# A nanobody against an IS4 family transposase

The target is an IS4 family transposase from Rickettsieae: MIIAWRVLFLTYIGRYHPSLSCELFYEEVEWKSVYIIAYKKPPPNNAPSIGKINKIIAGFGGFLNRKSDKAPGIKSMWIGLQRLRDFTLPFKTFNSLKTYG

The starting binder is a nanobody: EVQLVESGGGLVQPGGSLRLSCAASGSTENTYAKAWYRQAPGKGRELVAGIKSDGELKYADSVKGRFTISRDNAKNTLYLQMNSLRPEDTAVYYCAFLIEKSDGVGADLYWGQGTLVTVSS

This is the structural model for those sequences.
Amino acid sequence: MIIAWRVLFLTYIGRYHPSLSCELFYEEVEWKSVYIIAYKKPPPNNAPSIGKINKIIAGFGGFLNRKSDKAPGIKSMWIGLQRLRDFTLPFKTFNSLKTYG
Amino acid sequence: EVQLVESGGGLVQPGGSLRLSCAASGSTENTYAKAWYRQAPGKGRELVAGIKSDGELKYADSVKGRFTISRDNAKNTLYLQMNSLRPEDTAVYYCAFLIEKSDGVGADLYWGQGTLVTVSS
Repeated sequence: MIIAWRVLFLTYIGRYHPSLSCELFYEEVEWKSVYIIAYKKPPPNNAPSIGKINKIIAGFGGFLNRKSDKAPGIKSMWIGLQRLRDFTLPFKTFNSLKTYG
Repeated sequence: EVQLVESGGGLVQPGGSLRLSCAASGSTENTYAKAWYRQAPGKGRELVAGIKSDGELKYADSVKGRFTISRDNAKNTLYLQMNSLRPEDTAVYYCAFLIEKSDGVGADLYWGQGTLVTVSS
């Protein structure tokens, strides 16, 4: 379940402090999964900015990114974050158990 | 009003060590995260290390195992211990505090003025 406070906070930071590293706000599995899901390619070595990652996540929720530099709103972020959580939740559980075949 | 003052920068030989300090004044009790960023000439600022209010630590891959972030909440001071320094660590180092607003939504971002670290023979 996505906490409403977290959605508001991440949306705010992406709008007003977009150059901050996304590592302060997202778990490594979360932001790396964004690249695999969105682009089907390996994530970059360095974490992207929160502004950049939020635009990609909001795309999962319908954000079209038609206007350069316009930050996503709360509705697309909410849906996008829910979809990201759905994609990453099994991976987080598996990694926390540290079980490998 | 929060003010941040970095200290501890200087000239050091490759392989050397430095310890940066960031003294904060003003109210910082609702801090979401405290971090060190650096900016080399002609480049953007990049995260070096961060510590979240719950104690979770973050490090850039390029500094893992060499740099250690720590804090002293009683002294309102953030530290960066830099060991095994390399020429590519040369940059102006900035501390940053991200402090949550009292309405529970959003945060204010505060930067220090920076301290220069030069790693050179």

The site lies near the start of the target chain. Helices supply W5, L8, F9, Y12 and I13, along with E23, L24 and F25, while loops supply H17, L20, S21, Y26 and N45. Much of this surface is aromatic or aliphatic. Numbering is sequential along each chain and follows no antibody scheme.

Every structure and outcome here is a computational prediction, and none comes from an assay. Each step edits the best design so far, which we call the template.

## CDR3 and CDR1 at the aromatic surface

Does K101R cost us anything in binding to the target? Yes, a great deal of predicted binding is lost. In the binder's CDR3, K101 rests against target Y12, but with arginine the binder cannot be placed reliably. Both side chains are long and positive, so the old contact does not explain so large a loss. We keep the starting template.

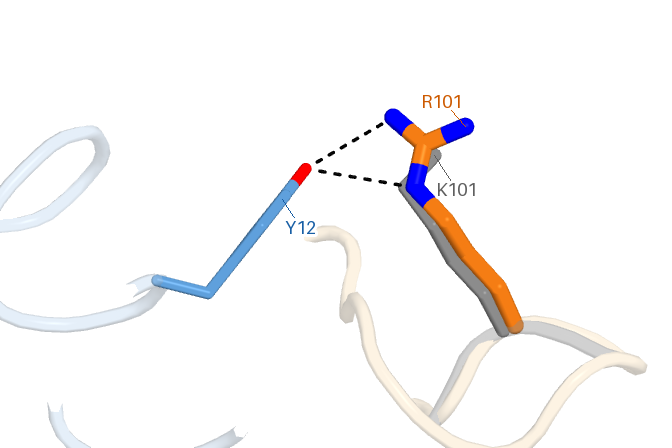
K101R beside target Y12, with the old side chain in gray, the new one in orange and the target's residues in blue. These views use one predicted model apiece and draw its polar contacts as dashes; the description keeps to bonds found in a majority of the models.

Could Y32I with L109Y weaken the interaction? Yes, it is predicted to weaken it severely. In CDR1, Y32 lies against target F9 and F25 and hydrogen-bonds to the backbone of L24, while L109 in CDR3 meets target H17 and L20. The variant has no dependable pose. Isoleucine lacks tyrosine's ring and hydroxyl, and a ring at 109 may crowd its neighbors, but we cannot divide the blame. Neither edit is kept.

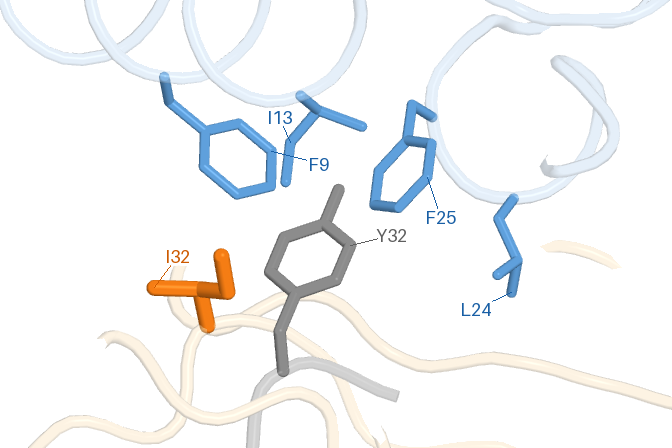
Y32I with target F9, I13, L24 and F25.

How does G106I alter the interaction between binder and target? The modelled interaction is diminished. G106 in CDR3 only grazes target F9 and Y12. With isoleucine there, the binder takes a different pose, and the new side chain meets target I36, P42 and P43. A branched residue may restrict a loop shape that glycine allows. The template stays.

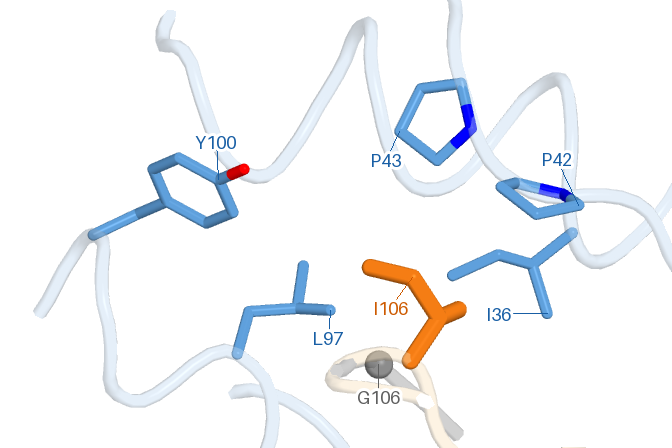
G106I with target I36, P42, P43, L97 and Y100, the old binder laid onto the new pose.

## CDR2 beside target L24

Should we expect G50N to leave binding intact, or change it? Change it, and for the better in the prediction. G50 in CDR2 hardly reaches target L24, whereas asparagine packs against it. Binder K52 also comes to rest on L24 and hydrogen-bonds to its backbone, and binder V105 picks up target F9. The gain plausibly comes from a closer fit around L24 in this particular design. G50N enters the template.

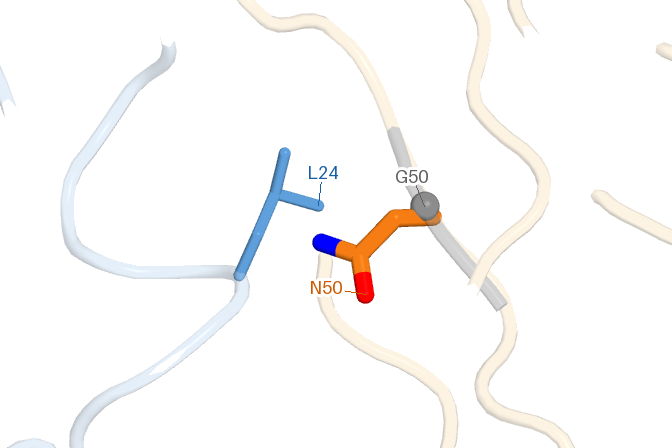
G50N beside target L24.

## The CDR3 tip along the target helix

Do V105F and G106I together cost us anything? Yes, computed binding falls. Binder V105 contacts target W5, L8 and F9, and phenylalanine holds W5 and L8 but lets go of F9. I106 settles on target Y12, which glycine only brushes, while binder K101 loses its own contact with Y12. Extra hydrophobic bulk does not guarantee a better fit, even on a hydrophobic surface. Both edits are dropped.

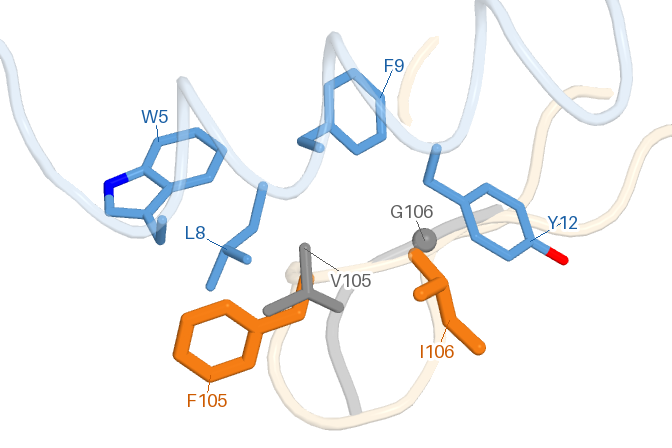
V105F and G106I with target W5, L8, F9 and Y12.

Could V105I with G106Q weaken the interaction? Unlikely; the pair is predicted to strengthen it. I105 retains only target L8, and Q106 lies against target Y12. Elsewhere, binder K101 leaves Y12 and binder A107 leaves target F9. Glutamine can lay its flexible chain along a ring while exposing its amide to water, which may suit position 106 better than isoleucine does. Still, the contacts do not readily explain the gain, and neither edit is isolated. Both join N50 in the template.

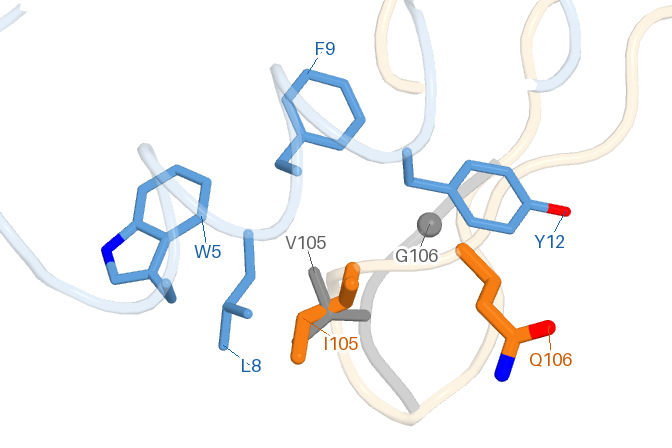
V105I and G106Q with target W5, L8, F9 and Y12.

How does E100L alter the interaction? It leaves the predicted interaction essentially unaltered. E100 in CDR3 has no lasting contact with the target. Leucine reaches target F9, and the backbone of binder A107 gains a hydrogen bond to target Y12. Leucine is a natural partner for a phenyl ring, yet these additions bring no clear benefit here, so the template keeps E100.

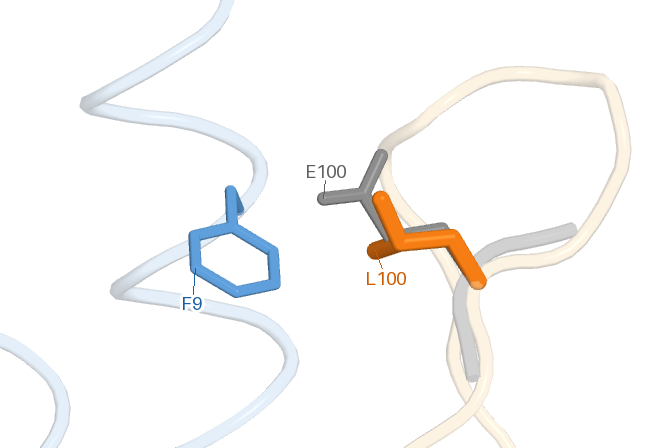
E100L beside target F9.

## CDR2 at the acidic edge

Should we expect K58R with E100L to leave binding intact, or change it? Leave it about intact, by the prediction. In the template, K58 of CDR2 hydrogen-bonds to the backbone of target E23 and forms a salt bridge with E27. Arginine merely skims target E23, E27 and E28. L100 again meets target F9, and binder A107 again bonds to target Y12. Since E100L alone is also neutral, the lysine's polar contacts seem to contribute little, perhaps because water competes for them. The template is unchanged.

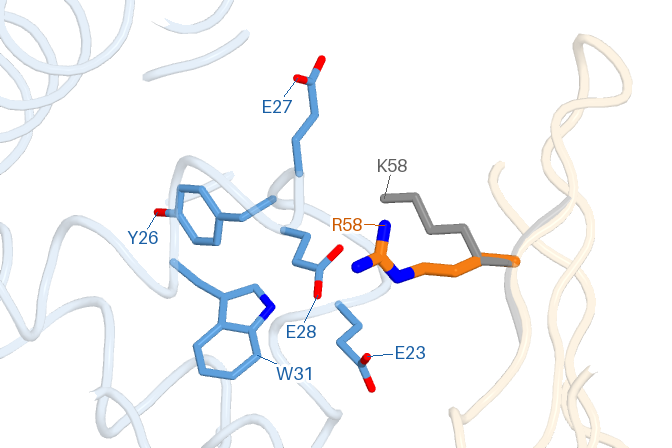
K58R with target E23, Y26, E27, E28 and W31.

## Around target F9, L24 and F25

Do Y32I and A35R cost us anything in binding? Yes, the predicted loss is large. Both edits lie in CDR1, where Y32 bridges target F9, F25 and the L24 backbone, and A35 just reaches L24. No reliable complex emerges for the variant. Losing the tyrosine could be responsible, as could putting a long, charged side chain where alanine fits. We keep neither.

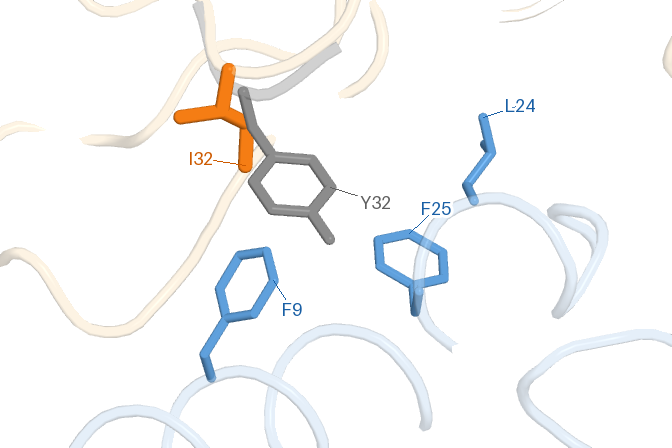
Y32I with target F9, L24 and F25, the variant laid onto the earlier design's pose.

Could Y32R on its own weaken the interaction? Yes, it is expected to weaken it greatly, and again the pose is uncertain. This step isolates binder position 32. Arginine can donate hydrogen bonds, but its flexible, charged chain is probably a poor replacement for a ring that lies against target F9 and F25 while bonding to the L24 backbone. Y32 stays.

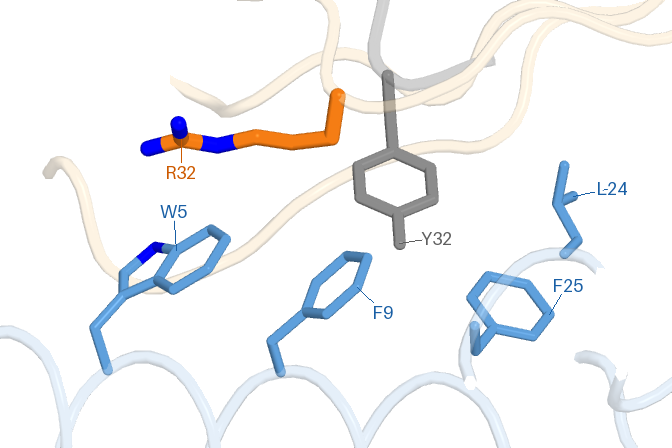
Y32R with target W5, F9, L24 and F25.

How do N50G and E100L together alter the interaction? The computed interaction is enhanced. Restoring glycine loosens the contact with target L24, and binder K52 gives up both its packing and its hydrogen bond there. Meanwhile L100 meets target F9, binder A107 bonds to target Y12, and L47 in the binder's framework gains target E23.

E100L is neutral alongside N50, so the return to glycine appears to help once L100 is present. Yet asparagine is the better choice with the starting CDR3. The preference at 50 seems to depend on the rest of the binder, perhaps through how it seats on the target. The template now carries G50, L100, I105 and Q106.

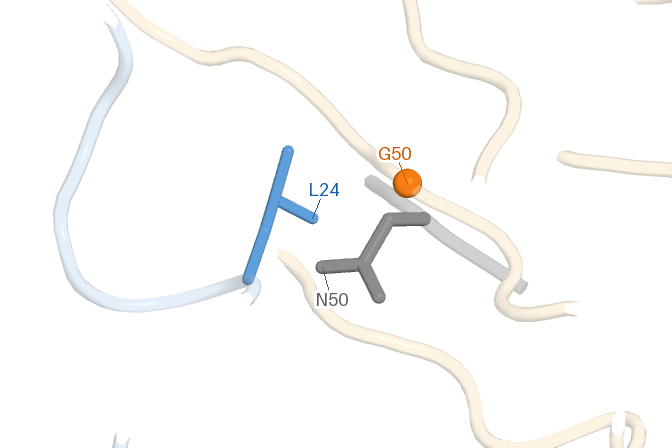
N50G beside target L24.

Should we expect Y32S with L100Q to leave binding intact, or change it? Change it, and much for the worse in the prediction. Serine only brushes target F9, with neither tyrosine's contact on F25 nor its bond to L24. Q100 still lies against F9. Binder K52 regains target L24, but the framework residues L47 and W111 lose target E23 and L20, respectively. The missing ring is the likelier cause, given Y32R, though a polar residue at 100 may contribute. The template stands.

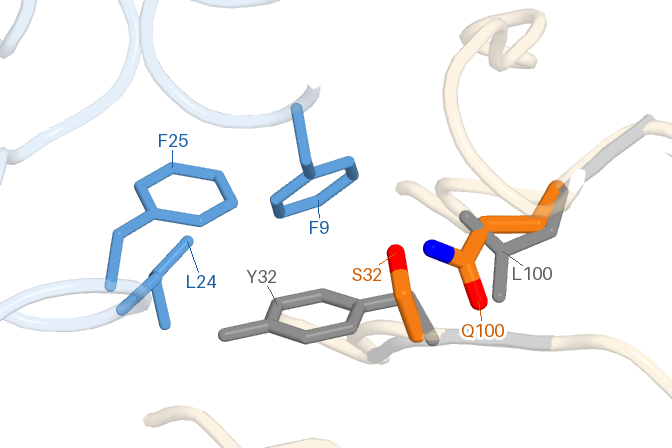
Y32S and L100Q with target F9, L24 and F25.

## CDR3 from base to tip

Does L98R cost us anything? Yes, predicted binding drops sharply. L98, at the base of CDR3, nestles among target I13, L20 and F25, and the arginine variant finds no convincing placement. Burying a charge among those nonpolar side chains would likely strip away its water without offering a partner in return. We retain L98.

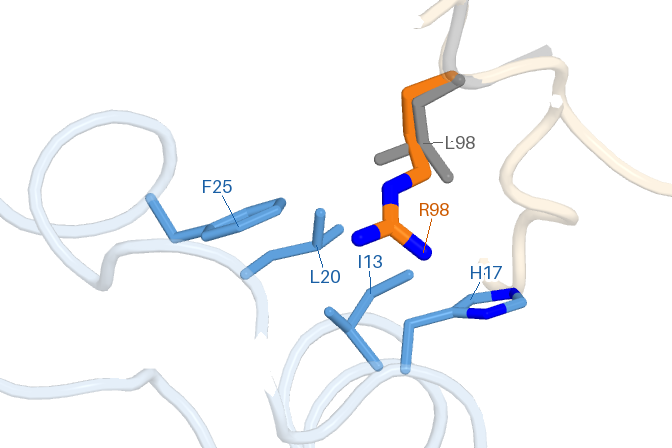
L98R with target I13, H17, L20 and F25, the variant laid onto the earlier design's pose.

Could I105V with A107Y weaken the interaction? Yes, the modelled interaction is far weaker. Y107 preserves alanine's backbone hydrogen bonds to target Y12 and H17 and adds packing against F9, Y12 and I13. However, position 105 loses its hold on target L8, and binder L100 loses F9. The large ring may displace the rest of the loop, although this step cannot separate that from the shortening at 105. Neither edit is carried forward.

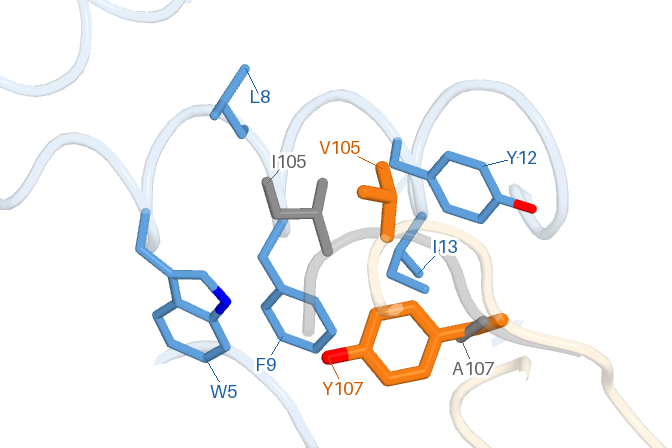
A107Y and I105V with target W5, L8, F9, Y12 and I13.

How does L109G alter the interaction? The predicted interaction is greatly diminished, with no trustworthy pose. Binder L109 covers target H17 and L20 in the template. Glycine removes that nonpolar surface and frees the backbone, and either effect could unsettle this end of CDR3. L109 stays.

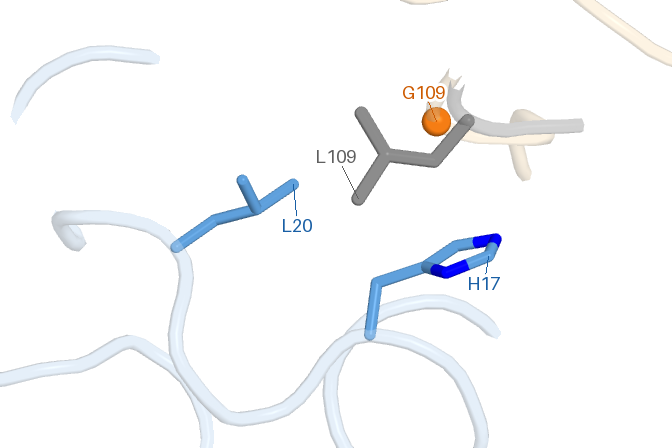
L109G with target H17 and L20, the variant laid onto the earlier design's pose.

Should we expect I105Y to leave binding intact, or change it? Leave it intact, as computed binding is about the same. Isoleucine contacts target L8, while tyrosine spreads across W5, L8 and F9. This binder position evidently has room for a ring, but the broader contact brings no clear advantage. The template keeps I105.

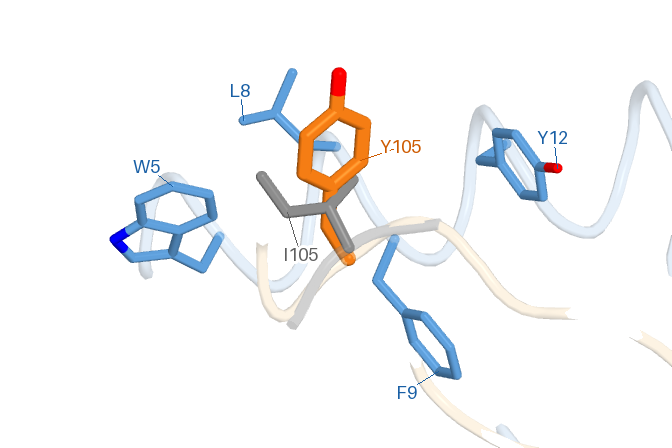
I105Y with target W5, L8, F9 and Y12.

## The interface as a whole

The best design carries E100L, V105I and G106Q, and is predicted to bind far better than the start, with a confidently modelled interface.

Its sequence is: EVQLVESGGGLVQPGGSLRLSCAASGSTENTYAKAWYRQAPGKGRELVAGIKSDGELKYADSVKGRFTISRDNAKNTLYLQMNSLRPEDTAVYYCAFLILKSDGIQADLYWGQGTLVTVSS

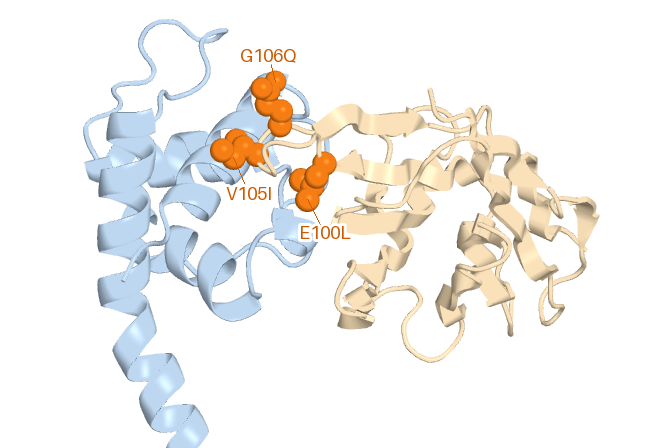
The whole final complex, with the target in pale blue, the binder in pale orange and the side chains that differ from the start as orange spheres.

What does this target want from a binder? The predictions favor tyrosine at binder position 32, with its ring against target F9 and F25 and a hydrogen bond to the L24 backbone. They favor leucine at 98 against target I13, L20 and F25, and at 109 against target H17 and L20. The binder's framework residues Y37, L47 and W111 complete the surface around target L20 to L24, though no step tests them.

Along CDR3, the favored combination is leucine at 100 on target F9, isoleucine at 105 on target L8, glutamine at 106 on target Y12, and a small alanine at 107 whose backbone bonds to target Y12 and H17. With that loop, glycine is preferred at binder position 50. Tyrosine at 105 and arginine at 58 appear tolerated.

The predictions argue against arginine at binder positions 32, 98 and 101, and against removing the side chain at 109. Every variant lacking Y32 or carrying I106 fares worse, as does the pair containing Y107. Added contacts alone are a poor guide here: the predictions favor designs that preserve the aromatic and leucine core and fit the CDR3 tip around it.